# Fitting a minibinder to the Numb-like PID domain

An exposed β-strand edge poses a double chemical problem: its backbone needs hydrogen-bond partners, while the nonpolar side chains around it need cover from water. The site on the PID domain of mouse Numb-like protein offered such an edge, with a helix alongside and charged residues at the rim. All structures and effects on binding described here were computed, not measured.

Target sequence: RKGTCSFPVRYLGHVEVEESRGMHVCEDAVKKLKAMGRKSVKSVLWVSADGLRVVDDKTKDLLVDQTIEKVSFCAPDRNLDKAFSYICRDGTTRRWICHCFLALKDSGERLSHAVGCAFAACLERKQRREKECGVTAAFDASRTSFAREGSF

Starting minibinder, 86 residues: SEEERRKAERIKRELARRVDFKKVGKLVALIETLEEAKYASEMATELAELLEEKARREKKRIAINLAVYKRGGRWRVTLVVMEVHN

Backbone model:
Amino acid sequence: RKGTCSFPVRYLGHVEVEESRGMHVCEDAVKKLKAMGRKSVKSVLWVSADGLRVVDDKTKDLLVDQTIEKVSFCAPDRNLDKAFSYICRDGTTRRWICHCFLALKDSGERLSHAVGCAFAACLERKQRREKECGVTAAFDASRTSFAREGSF
Amino acid sequence: SEEERRKAERIKRELARRVDFKKVGKLVALIETLEEAKYASEMATELAELLEEKARREKKRIAINLAVYKRGGRWRVTLVVMEVHN
């Protein structure tokens, strides 16, 4: 379906973290969750410009409903091909929370790419309402070229 | 490598210089020349911090989404900057 992708995953859960960004921060969160010994939840991760949603595959319960704007960082795990995590801001408690996943049919890098696309798509929708005056920049240092999609 | 670290520093400085919070927009950086995840992630994190500091100085509220991923054998970063209006 256009604008929405789904990924079968095992949801490992979430933990509080001390930083808003970093692959190391996410990798440590995965280690903590695995060490806790709790059962992961077979789920579907829905990725779209409207948000990230985690749905329990058995019960169909909505386990996580994440707005894009609150996500500071996402990345695959460098040591676990299936692992993907994101860090978000909990506005209520003003803490950083890391959510961790294991891909079932994909890879952590595929999940992170999809979420990155959702970040861009979320902004694009907002800019269409503002008379299409948005700006994007693609930068390739090796070729010194710069692609523009608007004023900046 | 030292060369990749210098490339990352140059990219960071150029992107930080080009952001103008007075205009509605986003900055999406795709960095295809960094082969080591360490430098891509570090550069992107440092850039986000510089933009947050710049936003504070200019009294702007921003949200930053940062994704790191591998594609085509290279590490890439997508960075989206949005002004938040209250």

At the start, the binder's first strand paired with target S72 and C74, its second strand lay against target F119 and L123, and its third helix met target R21 and M23. Each variant was made from, and compared with, the best design so far, called the template. All mutations were in the binder.

## Variant 1

The binder was altered by A37->Q + N65->L, and its predicted grip loosened. In helix 3, Q37 gained a hydrogen bond to target R78. In strand 1, L65 still touched target F119 but lost asparagine's hydrogen bonds to the backbone of target I68 and V71. Leaving those groups unpaired was a plausible cost, though neither mutation was tested alone.

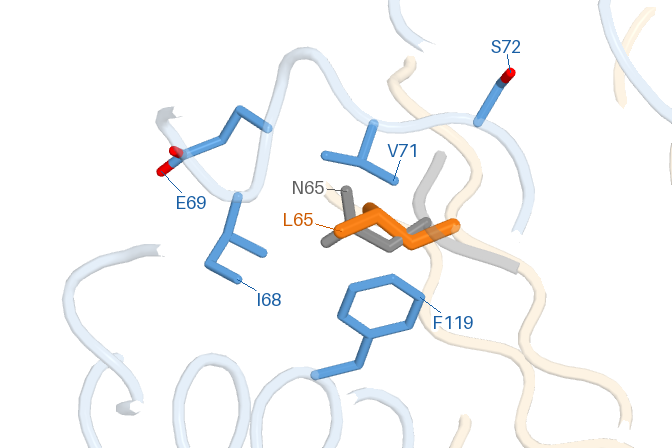
N65->L beside target I68, V71 and F119, with the old side chain gray, the new one orange and target residues blue. The close-ups each come from a single predicted structure, whose polar contacts are dashed; the discussion ignores those that don't recur across predictions.

## Variant 2

The short version for E14->L: likely no change. In helix 1, glutamate had no stable partner, and leucine only grazed target S145 and F146, probably burying too little surface to matter. The template stayed.

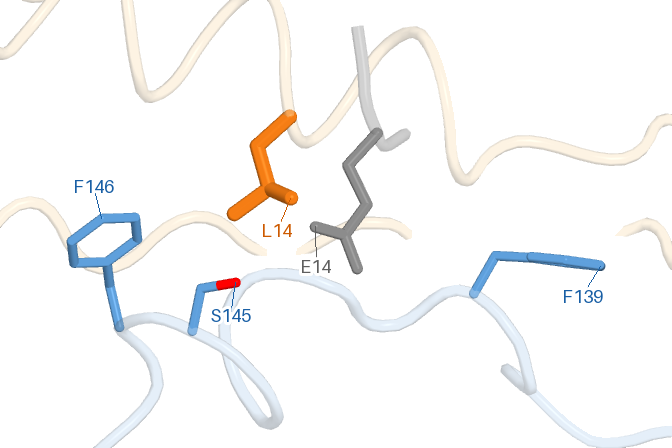
E14->L with target F139, S145 and F146.

## Variant 3

Under L30->K + A37->P + N65->L + V68->F, predicted affinity fell sharply. K30 in helix 2 gained a salt bridge to target E149, and F68 in strand 1 kept valine's contacts. However, L65 again gave up the hydrogen bonds to the target backbone, and P37 put a residue with no backbone NH into helix 3. Either could have contributed.

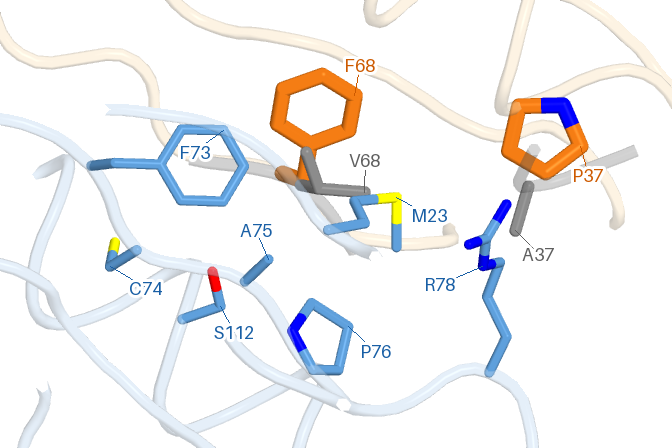
V68->F and A37->P with target M23, F73, C74 and R78.

## Variant 4

The computed verdict on T45->V + A63->V: slightly improved. V45 in helix 3 lay against target R21, as threonine had, while V63 in strand 1 settled against target E69, which alanine had hardly reached. Long charged side chains have nonpolar stems, which the valines may have suited. This variant became the template.

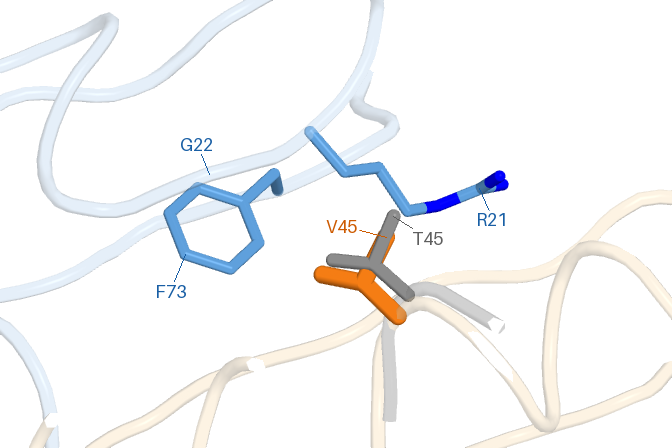
T45->V with target R21, G22 and F73.

## Variant 5

R71->Y, applied to this template, yielded a looser predicted binder. In strand 1, arginine had both touched and hydrogen-bonded to target H113, whereas tyrosine found no lasting contact. The rigid ring probably could not follow arginine's flexible reach, and R71 was retained.

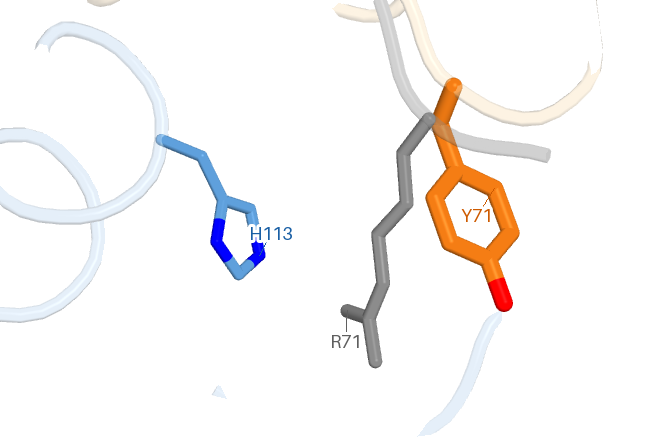
R71->Y with target H113.

## Variant 6

The binder was altered by E32->N, leaving its predicted grip about as it was. Neither side chain at this helix 2 position engaged the target consistently, so removing the charge apparently mattered little. The mutation was not kept.

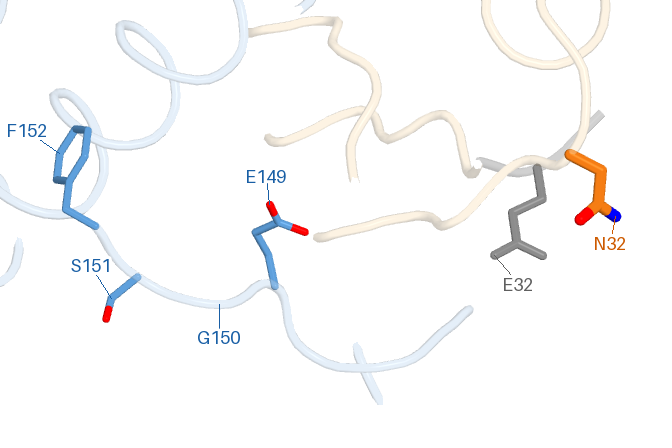
E32->N with target E149 through F152.

## Variant 7

The short version for K7->L + G25->V + I64->H + Y69->Q: likely much worse binding. No reliable bound arrangement emerged, so the new contacts could not be read. In the template, K7 and G25 had made little or no contact, but in strand 1, I64 had rested on target R21 and Y69 on target S112 and H113. That made the strand mutations the likelier suspects.

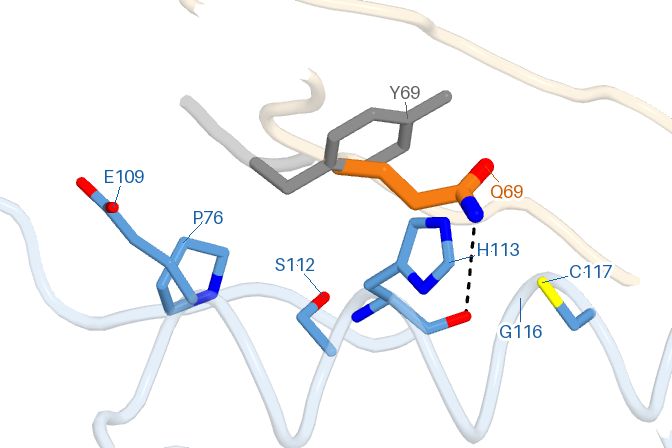
Y69->Q with target S112, H113 and G116.

## Variant 8

Under R18->K, predicted affinity held steady, and the template stood. Arginine in helix 1 had lacked a persistent partner, and lysine merely brushed target A141. Keeping the same charge at a peripheral position presumably changed little.

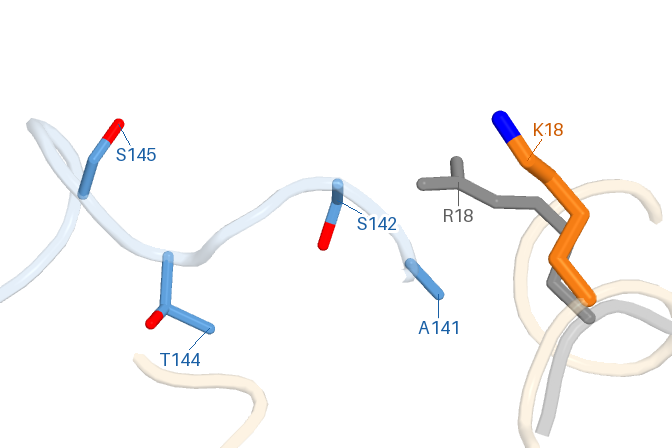
R18->K with target A141, S142, T144 and S145.

## Variant 9

The computed verdict on G25->D + L30->K + I31->L + V68->F: worsened. In helix 2, D25 reached target F139 and K30 reached target S151, while L31 stayed unengaged. F68 kept its backbone hydrogen bonds and added contacts with target M23 and A75, but the binder shifted, and Y69 and R71 lost their packing against target S112 and H113, respectively. The bulky ring may have displaced its strand neighbours, although its effect was not isolated.

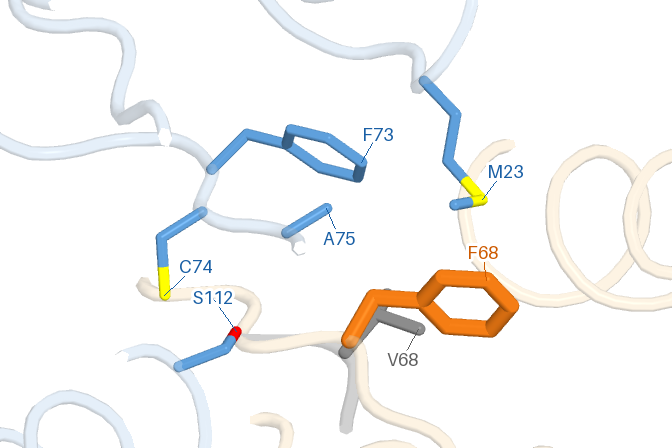
V68->F with target M23, F73, A75 and S112.

## Variant 10

I11->L + N65->Q + V80->T + M82->H yielded a weaker predicted binder. Position 11 in helix 1 traded target F146 for F139 and A141, and Q65 preserved asparagine's hydrogen bonds. In strand 2, H82 added target K126, while T80 kept target L123 but lost F119. Putting a hydroxyl into that nonpolar patch was one plausible cost among the four changes.

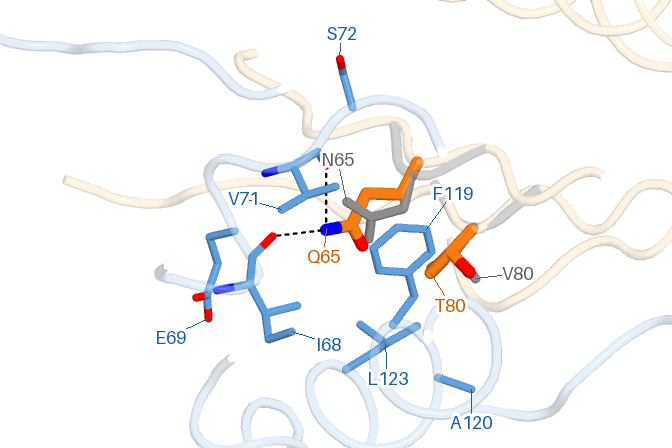
N65->Q and V80->T with target I68, V71, F119 and L123.

## Variant 11

The binder was altered by L27->D + M82->Y, and its modelled grip stayed much the same. In helix 2, D27 hydrogen-bonded to the backbone of target V135, where leucine had made no regular contact. Y82 kept target L123 and added K126. Losses elsewhere, including binder R71's hydrogen bond to target H113, may have offset these gains. Neither mutation was kept.

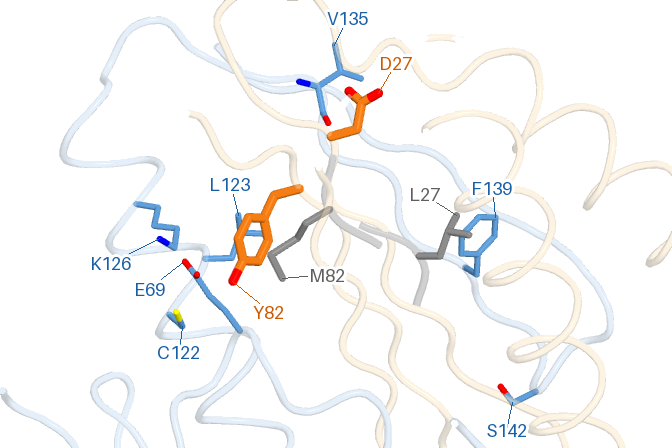
M82->Y and L27->D with target L123, K126 and V135.

## Variant 12

The short version for G25->D + K60->I: likely slightly better binding. Position 25 lost its glancing touch on target L123, and loop position 60 had no stable contact before or after. The binder shifted, but the contacts did not explain the gain. Both mutations entered the template.

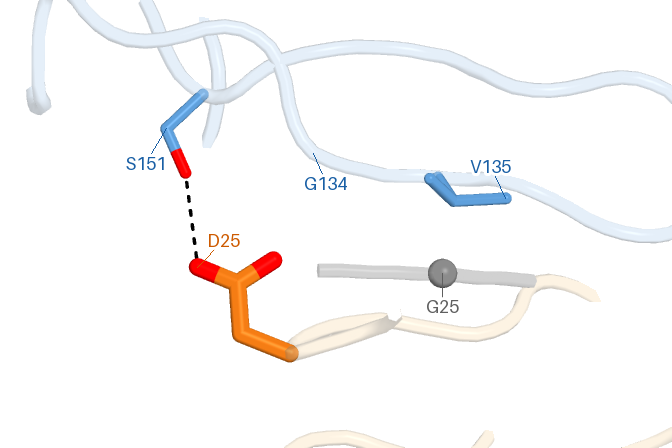
G25->D with target G134, V135 and S151, the old binder overlaid on the new pose.

## Variant 13

Under K26->A + E35->D + A40->L + I64->V, predicted affinity went up. A26 in helix 2 kept target L123 but released Q127, and V64 preserved isoleucine's packing and backbone hydrogen bond with target R21. Positions 35, in a loop, and 40, in helix 3, remained off the interface. Binder V45 newly met target F73, and binder V68 met target M23, suggesting closer seating that no single mutation could claim. All four were carried forward.

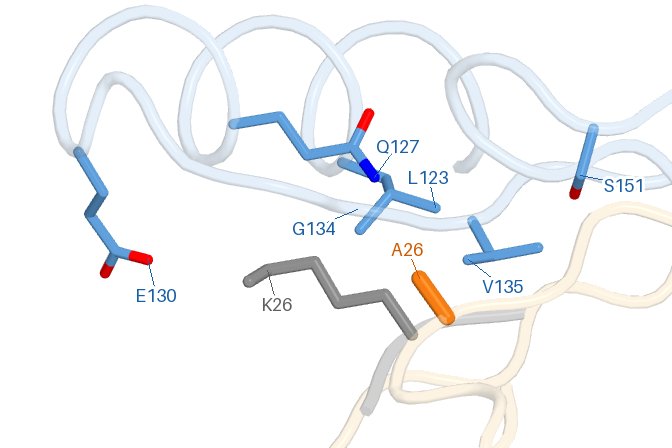
K26->A with target L123, Q127 and E130.

## Variant 14

The computed verdict on K22->A + D25->P: steady. Loop position 22 stayed unengaged, while P25 rested on target C133, which aspartate had only skimmed. That contact outside the main site seemed to add little, and the template was unchanged.

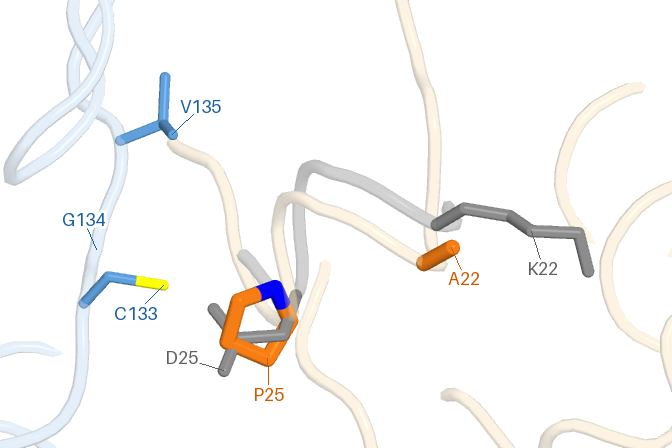
D25->P and K22->A with target C133, G134 and V135.

## Variant 15

V19->A + E32->I yielded a binder predicted to match the template, and was not adopted. Loop position 19 had no regular partner either way. I32 removed a negative charge near target D140 and formed a backbone hydrogen bond with target F139. Lost packing of binder V45 against target F73, and of binder V64 against target R21, may have cancelled any benefit.

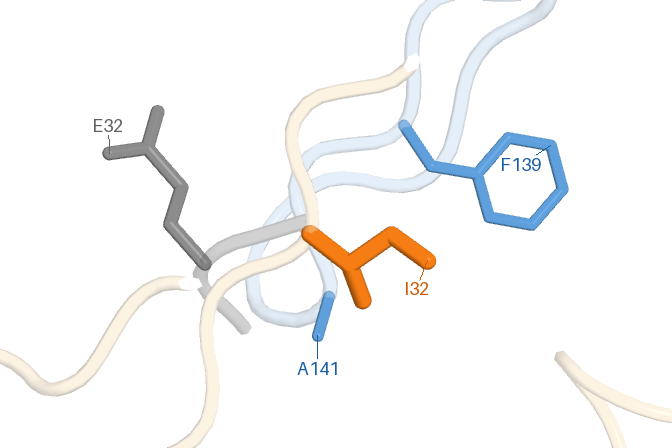
E32->I with target F139 and A141, the old binder overlaid on the new pose.

## Variant 16

The binder was altered by R18->S + D25->I + N65->Y + W75->K, and its predicted grip loosened greatly. S18 and I25 picked up target F146 and E132, respectively. Y65 touched target I68 and V71 but no longer hydrogen-bonded to their backbone, and K75 in strand 2 lost tryptophan's hold on target M23 and P76. These two losses probably outweighed the peripheral gains, in unknown shares.

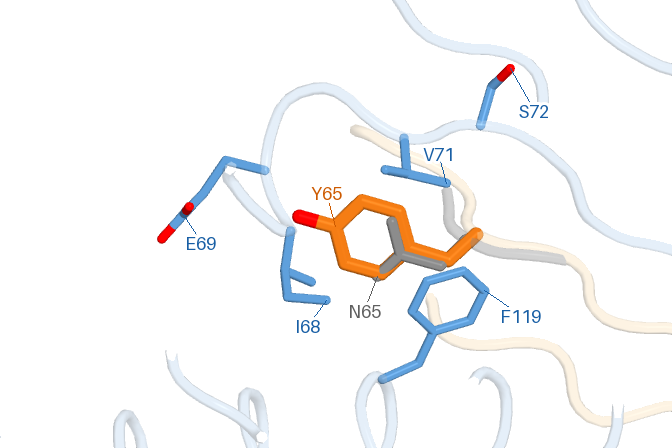
N65->Y with target I68, E69, V71 and F119.

## Variant 17

The short version for E46->F: likely better binding. Neither residue at this helix 3 position made a stable target contact, so direct contacts did not explain it. As the binder shifted, its F21 met target F139 and its A37 met target M23 and R78. Phenylalanine may have acted through packing within the binder. It joined the template.

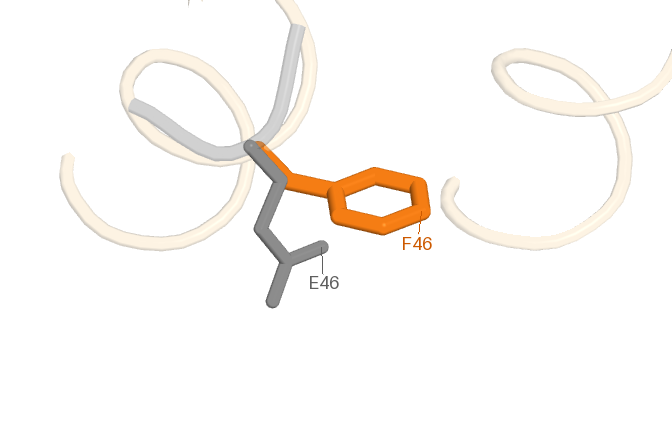
E46->F, with no target residue near enough to be drawn.

## Variant 18

Under K22->A + V80->P, predicted affinity dropped steeply, and no trustworthy complex emerged. K22 had only grazed target S142, and its replacement had been tolerated in variant 14. V80 had covered target F119, A120 and L123. Proline was therefore the likelier cause, since its constrained backbone and missing NH suit a β-strand poorly.

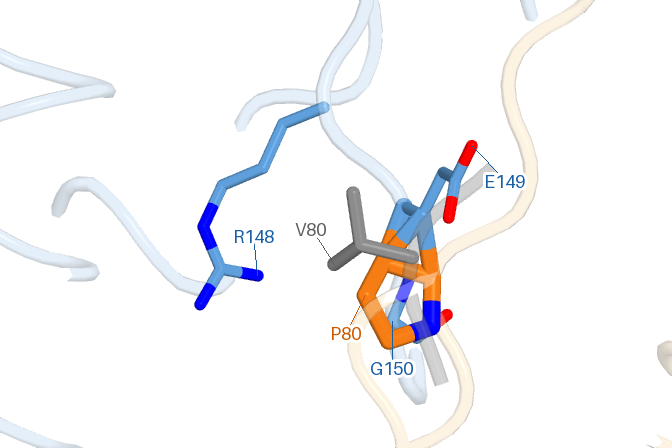
V80->P with target R148, E149 and G150, the old binder overlaid on the new pose.

## The final design and what the target favored

The best design was variant 17, predicted to bind far better than the start. It carried G25->D + K26->A + E35->D + A40->L + T45->V + E46->F + K60->I + A63->V + I64->V.

Final sequence: SEEERRKAERIKRELARRVDFKKVDALVALIETLDEAKYLSEMAVFLAELLEEKARREKIRIVVNLAVYKRGGRWRVTLVVMEVHN

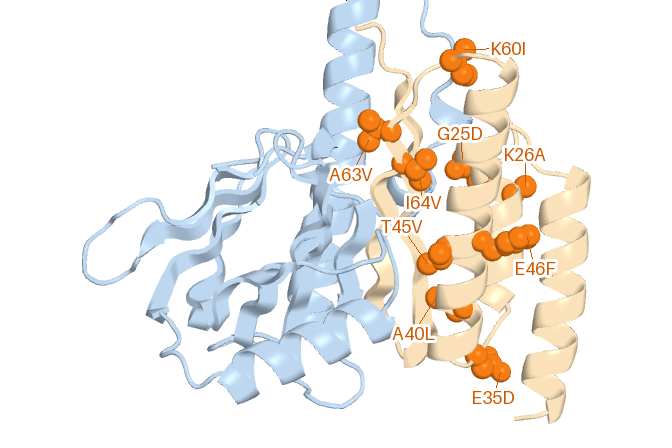
The final complex, with the target pale blue, the binder pale orange and side chains that differ from the start as orange spheres.

The final interface was confidently modelled, and in it binder I60 had come to rest on target F139, and binder D25 on target S142 and R143. At its centre, the predictions favored the original strand pairing, with binder L66 and V68 bonded to the backbone of the target's S72–C74 edge.

Beside that pairing, they favored polar side chains with specific partners: an amide at binder 65 for the backbone of target I68 and V71, and arginine at binder 71 for target H113. Binder E52 formed a salt bridge with target R21 but was never varied. For packing, they favored valine at binder 80 against target F119 and L123, compact valines at binder 45, 63, 64 and 68, and aromatic rings at binder 69, against target S112 and H113, and binder 75, against target M23 and P76. Most of these preferences were inferred from combined mutations, whereas R71 and the indirectly helpful F46 were tested alone.

Mutations confined to the first two helices and nearby loops changed little. The predictions went against variants that put proline in strand 2 or helix 3, enlarged position 68, removed the amide at 65, or placed more polar residues at 69, 75 or 80. They favored keeping the central strand contacts intact while adjusting the nonpolar packing around them.